Mutating an antibody Fv against ribosomal protein uL29

The target is the bacterial large ribosomal subunit protein uL29.

Target sequence: MEFKELSKKSAADLNTHLLDLRKEQFNLRMQRGAGQQTQTHQFKRVRREIAQIKTLLVSATAVDKK

Starting Fv, with each chain numbered sequentially: VH: QVQLVQSGAEVKKPGSSVKVSCKASGGAIKNLSISWVRQAPGQGLEWMGWIIARTGVINYAQKFQGRVIITADESSNTAYMELNSLKSEDTAVYYCAKVYFGFDEELLTLREGRLSIWGQGTMVTVSS VL: DIVLTQTPLSLPVSLGDQASISCRSSQSVVGSNGISPVHWYLQKPGQSPKLLIYKTSERFSGVPDRFSGSGSGTDFTLKISRVEAEDLGVYFCSQLTPNYSLTFGAGTKLELK

Predicted complex (target, then binder):
């Protein structure tokens, strides 16, 4: 999913997508640990999308804490 | 210190719309997250929605979904809340407030949601 | 959806009394990892609400130490050790829900007997 598509989602929908990505990441890790074929591009995609959602949701700055 | 200054009181007819402004001073609006909260006379606080100004991410309360539009404009350093199809029960004081979310890296979720700085409020009266 | 139930709705006091206000969250399981923290606001007549306590127990800047907050499970409490005239008004608790909505209790009016 492209960043442009993610940026159009509501905060609630972004949270739902984030939970789904965490489940996918866990499943990919379990497959690798059991010696099953893993797809490197899926690990990269999942990490990228998680990082993009964090970027969209983060509002904290040093200014906010004062 | 950031301050939030809201537009003046408004009297509206049922079926019309109102757009309340919330101008930031002492800081850039794009570094803020702004929540809108209203209070009908003699009643409690009712959350309407919030925006992360930097990214444009929005969350609306289900009750207002489809009637409320929340925006932030970097060039005017102002956030806006527009409420459409006004009814008499929309008579209230409307507040903007700076909301702070923490992001919990372990849980991958927003935490807190505290409203640390409030505008002075804007009275909107809806009457025929 | 989370409902915050405040008790009492009205709390008549004399100056110098200890006051205690309760806020109970309807949902103890918010996803997997417990309860979001609660924030407390004071609204004096004719004024905007002001933040008093955040993250259940942290006093906001300029808030006197006679105010304290605590919580266990779904139960949260605001205490005022010795009520002063400037403490009168309506107290609201608030919480961020799992779908990132903000919710408020109905308010507790602290007023003189």
């Amino acid at each position: 999913m492209e960043f442009k598509e993610l940026s159009k989602k509501s905060a609630a929908d972004l949270n739902t997508h984030l939970l789904d990505l965490r489940k996918e990441q866990f499943n990919l890790r379990m497959q690798r640990g059991a010696g099953q074929q893993t797809q490197t591009h899926q690990f990269k995609r999942v990490r990228r999308e998680i990082a993009q959602i964090k970027t969209l949701l983060v509002s904290a700055t040093a200014v906010d804490k004062k | 210190q950031v301050q939030l200054v809201q537009s003046g009181a408004e009297v509206k007819k049922p079926g019309s719309s109102v757009k309340v402004s919330c101008k930031a001073s002492g800081g850039a609006i794009k570094n803020l997250s702004i929540s809108w909260v209203r209070q009908a006379p003699g009643q409690g606080l009712e959350w309407m929605g919030w925006i992360i100004a930097r990214t444009g991410v929005i969350n609306y309360a289900q009750k207002f979904q489809g009637r409320v539009i929340i925006t932030a404009d970097e060039s005017s350093n102002t956030a806006y809340m527009e409420l459409n199809s006004l009814k008499s029960e929309d008579t209230a004081v409307y507040y903007c407030a700076k909301v702070y979310f923490g992001f919990d890296e372990e849980l991958l979720t927003l935490r807190e949601g505290r409203l640390s700085i409030w505008g002075q409020g804007t009275m909107v009266t809806v009457s025929s | 959806d989370i409902v915050l139930t405040q008790t009492p709705l009205s709390l008549p006091v004399s100056l110098g009394d200890q006051a205690s206000i309760s806020c109970r969250s309807s949902q103890s399981v918010v996803g997997s990892n417990g309860i979001s923290p609660v924030h407390w606001y004071l609204q004096k007549p004719g004024q905007s609400p002001k933040l008093l306590i955040y993250k259940t127990s942290e006093r906001f800047s300029g808030v006197p130490d006679r105010f304290s907050g605590s919580g266990s499970g779904t139960d949260f409490t605001l205490k005022i050790s010795r009520v002063e005239a400037e403490d009168l008004g309506v107290y609201f608790c608030s919480q961020l829900t799992p779908n990132y909505s903000l919710t408020f209790g109905a308010g507790t009016k602290l007023e003189l007997k």

All structures and binding changes here are a computational model's predictions, not experimental observations.

Q: In trial 1, what does light S32I do in CDR-L1?

A: Predicted binding is essentially unchanged. The model cannot place the starting design reliably, so the serine has no contacts to compare. The isoleucine lies against target R22, but this brings no clear gain, and the starting design remains the baseline.

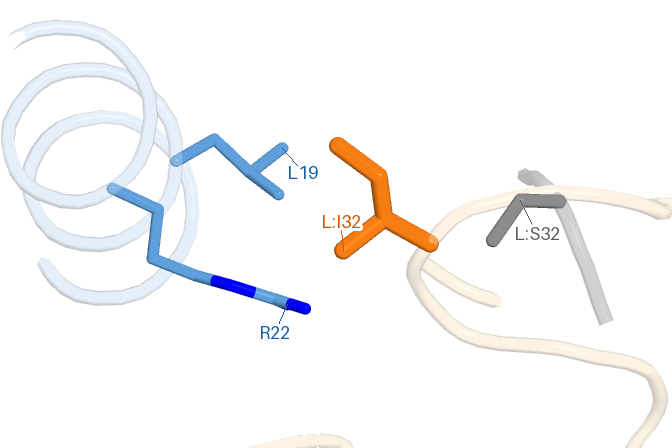
Light S32I near target L19 and R22, with the old binder overlaid on the new pose, the old side chain gray, the new one orange and target residues blue. Throughout, dashed lines are the polar contacts of just the one model drawn; some don't hold up in repeat predictions, and the text doesn't count them.

Q: Trial 2 makes light G31D in the same loop. What follows?

A: Predicted binding is stronger, and this becomes the baseline. The Fv now has a defined placement, although the aspartate makes no consistent contact with the target. Replacing a flexible glycine may steady the loop, but the contacts do not explain the gain.

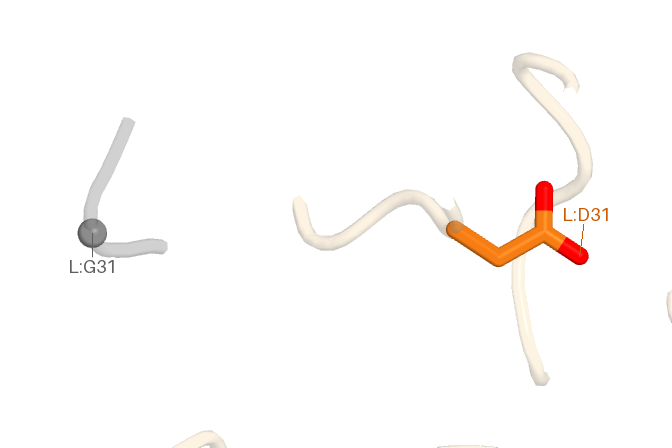
Light G31D, with the old binder overlaid on the new pose and no target residue close enough to draw.

Q: How does heavy I58M, in CDR-H2, fare in trial 3?

A: It is predicted to be harmless, with no clear benefit, and is not kept. Isoleucine and methionine both form a main-chain hydrogen bond with the backbone of target A11. That bond does not involve the side chain, which probably explains the tolerance.

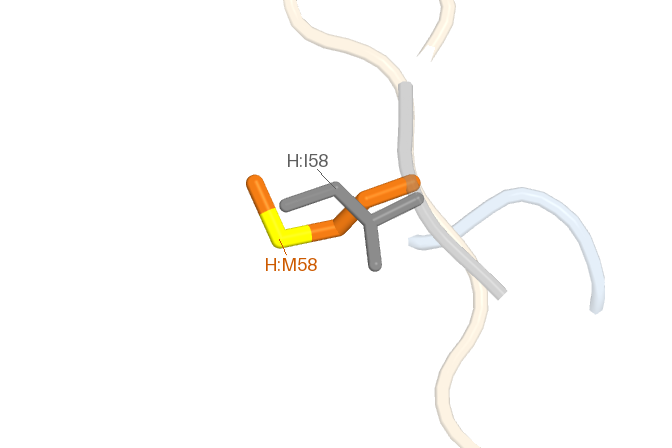
Heavy I58M, with no target residue close enough to draw.

Q: Trial 4 puts heavy L108Q into CDR-H3. What happens?

A: The variant is less likely to bind, by the model, and the baseline stands. The leucine rests against target R22 and I50, whereas with glutamine the Fv's placement becomes uncertain. A polar amide is probably a poor match for I50 and the hydrocarbon stem of the arginine.

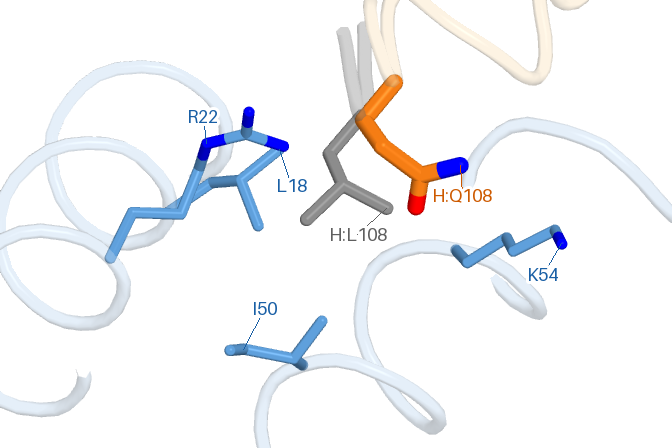
Heavy L108Q beside target L18, R22, I50 and K54.

Q: What about the neighboring heavy L107F in trial 5?

A: Predicted binding is improved, and the mutation joins the baseline. Both residues hydrogen-bond to target R22 through their backbone, so the differences lie elsewhere. Heavy K98 gains a hydrogen bond to the backbone of target D64, and heavy F101 settles against target A60. Meanwhile heavy I52 leaves target L57, and hydrogen bonds disappear between heavy T55 and the target L56 backbone and between light Y100 and target N15. The aromatic ring may act indirectly, by shifting how the loops sit.

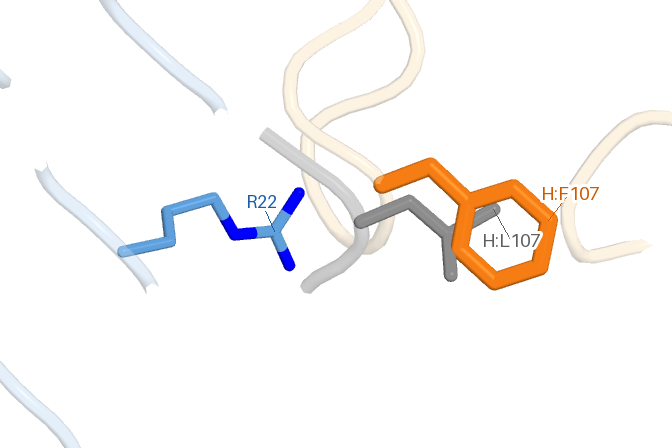
Heavy L107F beside target R22.

Q: Trial 6 tests heavy T55D in CDR-H2. What is the effect?

A: Predicted binding is much weaker, so the threonine stays. It sits against target L56, near the end of a helix, and with aspartate the model no longer finds a dependable arrangement. A negative charge is plausibly unwelcome beside a leucine and the backbone carbonyls at a helix end.

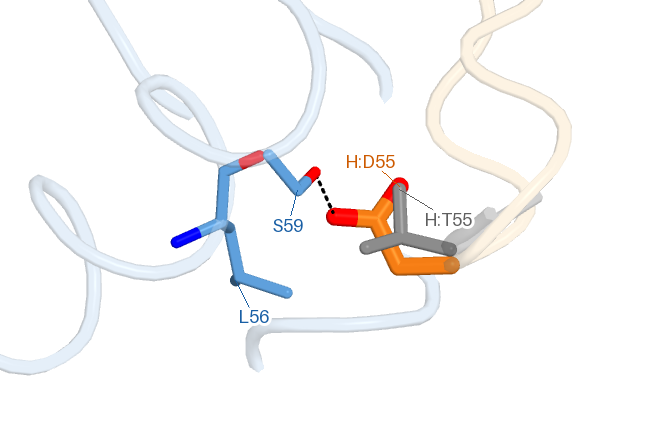
Heavy T55D beside target L56 and S59.

Q: In trial 7, what comes of light N99T in CDR-L3?

A: It is predicted to impair binding and is dropped. Asparagine and threonine each only graze target A12, so the contacts leave the loss unexplained.

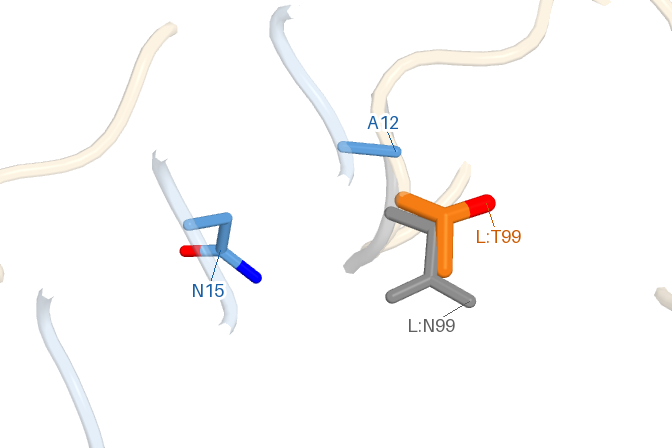
Light N99T near target A12 and N15.

Q: Trial 8 combines heavy R54V/K98Q/G102Y, spanning CDR-H2 and CDR-H3. How does the set do?

A: Predicted binding is sharply reduced, and none is kept. In the baseline, heavy R54 brushes target S59, heavy G102 brushes target T61, and heavy K98 hydrogen-bonds to the backbone of target D64 and K66. The variant cannot be placed with confidence. It removes positive charges and puts a large ring where there was no side chain, but the loss cannot be assigned to any one mutation.

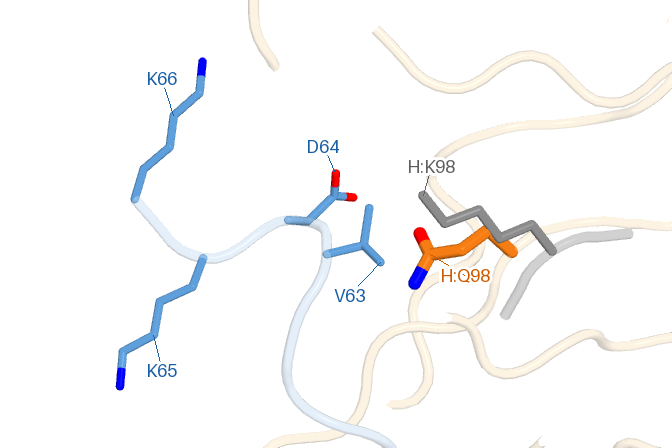
Heavy K98Q beside target V63, D64, K65 and K66.

Q: What does heavy E105Q, in CDR-H3, do in trial 9?

A: The model predicts weaker binding, and the glutamate is retained. Its salt bridge with target K54 becomes a hydrogen bond from the neutral glutamine. Heavy L108 gains contact with K54 and light Y100 regains its bond to target N15, while heavy K98 loses its bond to the target D64 backbone. Since the two side chains are similar in shape, the charge is probably what matters.

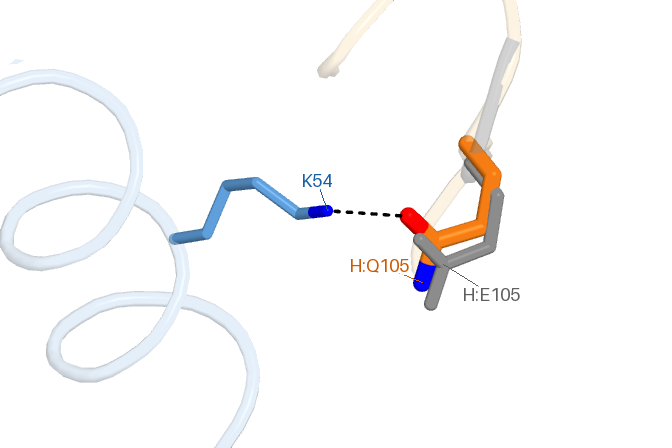
Heavy E105Q beside target K54.

Q: Trial 10 makes heavy T55N in CDR-H2. What is the result?

A: Predicted binding is much stronger, giving a new baseline. Where threonine simply leans on target L56, asparagine hydrogen-bonds to its backbone. Heavy N31 also meets target V63, while heavy K98 gives up its bonds to the backbone of target D64 and K66. The comparison with trial 6 is instructive: asparagine resembles aspartate in shape, but is neutral and can donate a hydrogen bond to a carbonyl. That difference likely accounts for their opposite outcomes.

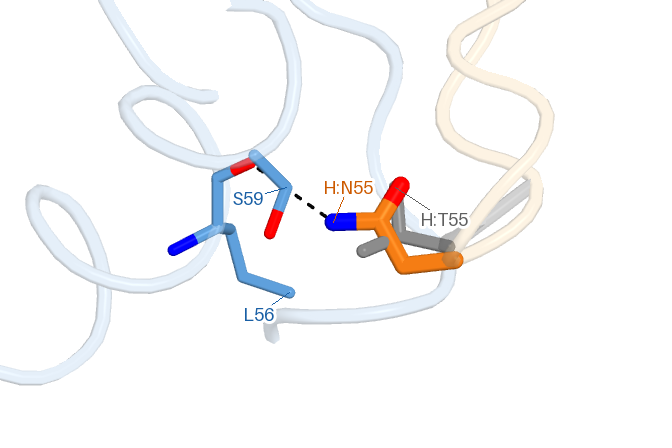
Heavy T55N beside target L56 and S59.

Q: How does heavy S33Y, in CDR-H1, turn out in trial 11?

A: It is predicted to be harmful and is set aside. The serine hydrogen-bonds to the backbone of target A60, whereas the tyrosine reaches the backbone of target L57 and S59. Heavy I52 shifts from target S59 and A60 to L57, heavy N31 loses target V63, and light Y100 bonds to target N15. The larger side chain seems to disturb its neighbors more than its new bonds can repay.

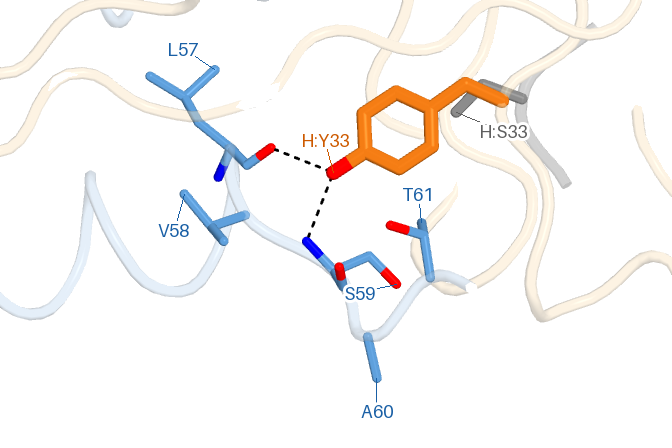
Heavy S33Y beside target L57, V58, S59, A60 and T61.

Q: Trial 12 tries heavy E106I in CDR-H3. What does it do?

A: Predicted binding stays about the same, and so does the baseline. Either residue has only a glancing contact with target R22. Unlike its neighbor heavy E105, this glutamate forms no salt bridge, which may be why its charge is dispensable.

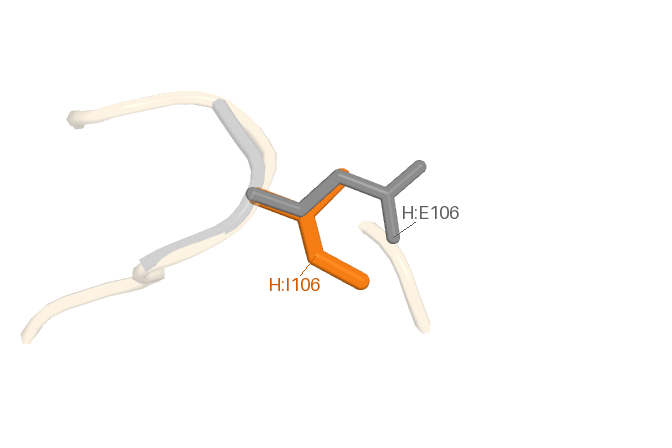
Heavy E106I, with no target residue close enough to draw.

Q: In trial 13, what happens with heavy V57F/F101I plus light P98T?

A: The variant is far less likely to bind, by the model, and is discarded. In the baseline, heavy V57 in CDR-H2 nestles against target A11, L14 and L56, and heavy F101 in CDR-H3 covers target A60. Light P98 in CDR-L3 hydrogen-bonds through its backbone to target N15. After the mutations, no reliable placement remains. Crowding at the valine site, a lost aromatic ring and a looser light-chain loop are all possible causes that this trial cannot separate.

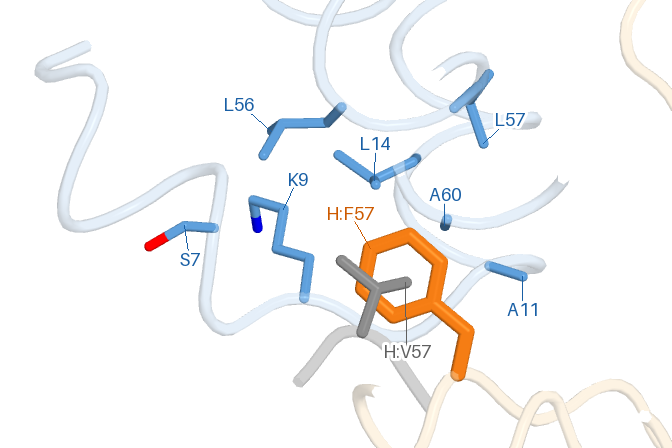
Heavy V57F among target S7, K9, A11, L14, L56, L57 and A60.

Q: Trial 14 makes heavy Y100D/F101I/L108F, all in CDR-H3. What follows?

A: The set is predicted to impair binding severely and is not carried forward. Heavy Y100 lies along target A62, K65 and K66, but the aspartate finds no lasting partner. The isoleucine still touches target A60. The phenylalanine presses on target L18, R22, I50 and K54, which the leucine only skims in this baseline, and light Y100 bonds to target N15. Losing the heavy-chain tyrosine may contribute, though no mutation is isolated. Closer contact at one site does not guarantee a better design.

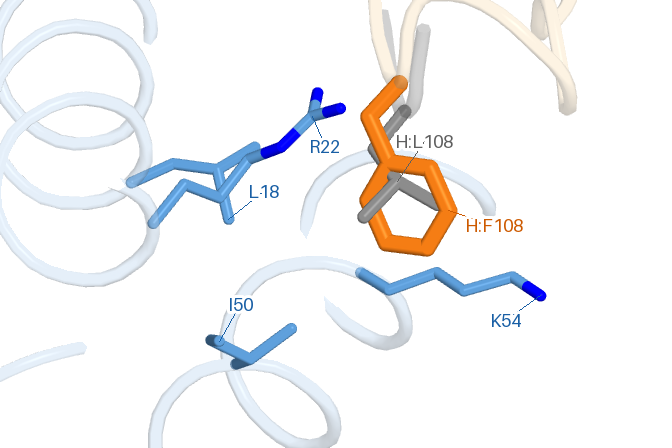
Heavy L108F beside target L18, R22, I50 and K54.

Q: What is the effect of light N99E, in CDR-L3, in trial 15?

A: Predicted binding is greatly reduced, so the asparagine stays. It makes only slight contact with target A12, yet with glutamate the model is unsure where the Fv sits. As threonine also fares worse here, asparagine may support the shape of the loop, although the contacts do not show this.

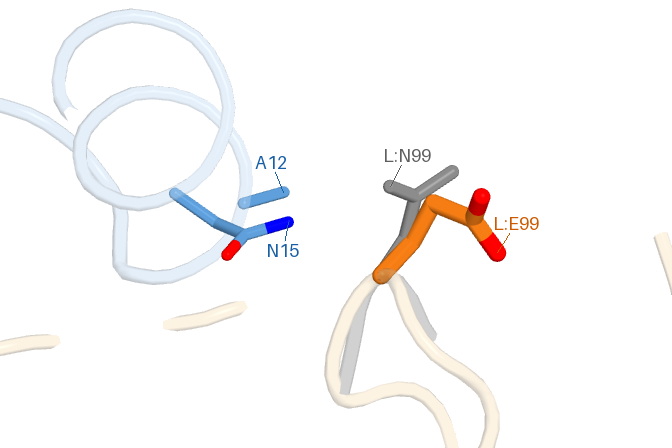
Light N99E near target A12 and N15, with the variant overlaid on the earlier design's pose.

Q: Trial 16 joins heavy I58V/G102D with light P37V. How do they fare?

A: Together they are predicted to be helpful, and all enter the baseline. Heavy V58 in CDR-H2 keeps the main-chain bond to target A11. Heavy D102 in CDR-H3, like the glycine, just brushes target T61, and neither light residue in CDR-L1 engages the target consistently. Elsewhere, heavy N59 gains a hydrogen bond to the backbone of target A12, and the heavy E106 backbone gains one to target R22. Heavy N31 loses target V63, and heavy K98 loses a salt bridge with target D64. The benefit looks indirect and cannot be credited to a single mutation.

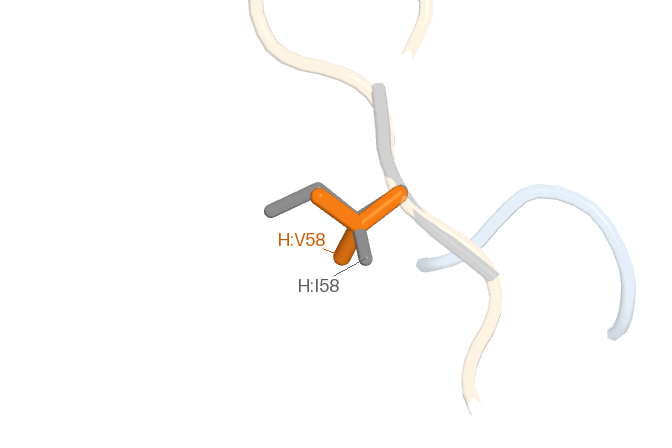
Heavy I58V, with no target residue close enough to draw.

The best design overall is the one from trial 16, carrying heavy T55N/I58V/G102D/L107F and light G31D/P37V. Its predicted binding is far stronger than that of the starting design, and the model is confident of its interface.

Final sequence: VH: QVQLVQSGAEVKKPGSSVKVSCKASGGAIKNLSISWVRQAPGQGLEWMGWIIARNGVVNYAQKFQGRVIITADESSNTAYMELNSLKSEDTAVYYCAKVYFDFDEEFLTLREGRLSIWGQGTMVTVSS VL: DIVLTQTPLSLPVSLGDQASISCRSSQSVVDSNGISVVHWYLQKPGQSPKLLIYKTSERFSGVPDRFSGSGSGTDFTLKISRVEAEDLGVYFCSQLTPNYSLTFGAGTKLELK

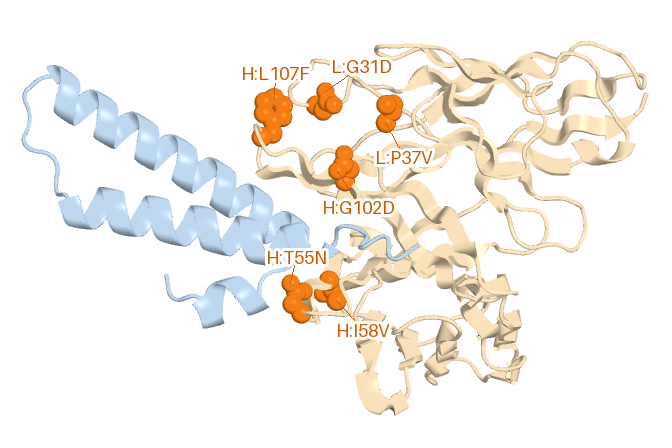
The whole final complex, with the target pale blue, the binder pale orange and side chains that differ from the start as orange spheres.

For this target, the predictions favor nonpolar contact with its helices, held in place by hydrogen bonds that mostly involve a backbone. Around target A11 and L14, heavy W50, V57 and N59 and light Y100 supply the contact surface, while heavy V58 and N59 bond to the backbone of target A11 and A12. Near the end of the target's last helix, the model prefers a neutral amide at heavy 55 for the target L56 backbone and a small serine at heavy 33 for the target A60 backbone, with heavy I52 alongside.

In CDR-H3, the favored pattern is a negative charge at heavy 105 facing target K54, surrounded by hydrophobic side chains: heavy F103 on target K54 and V58, heavy F101 and L110 at target A60, and heavy L108 at target L18. Phenylalanine is preferred to leucine at heavy 107. Target R22 is held by the backbone of heavy 106 and 107, and target N15 by that of light P98. Aspartate at light 31 and asparagine at light 99 are favored despite little or no direct contact.

The predictions argue against a negative charge at heavy 55, a bulky ring at heavy 33, a polar amide at heavy 108, neutralizing heavy E105, and threonine or glutamate at light 99.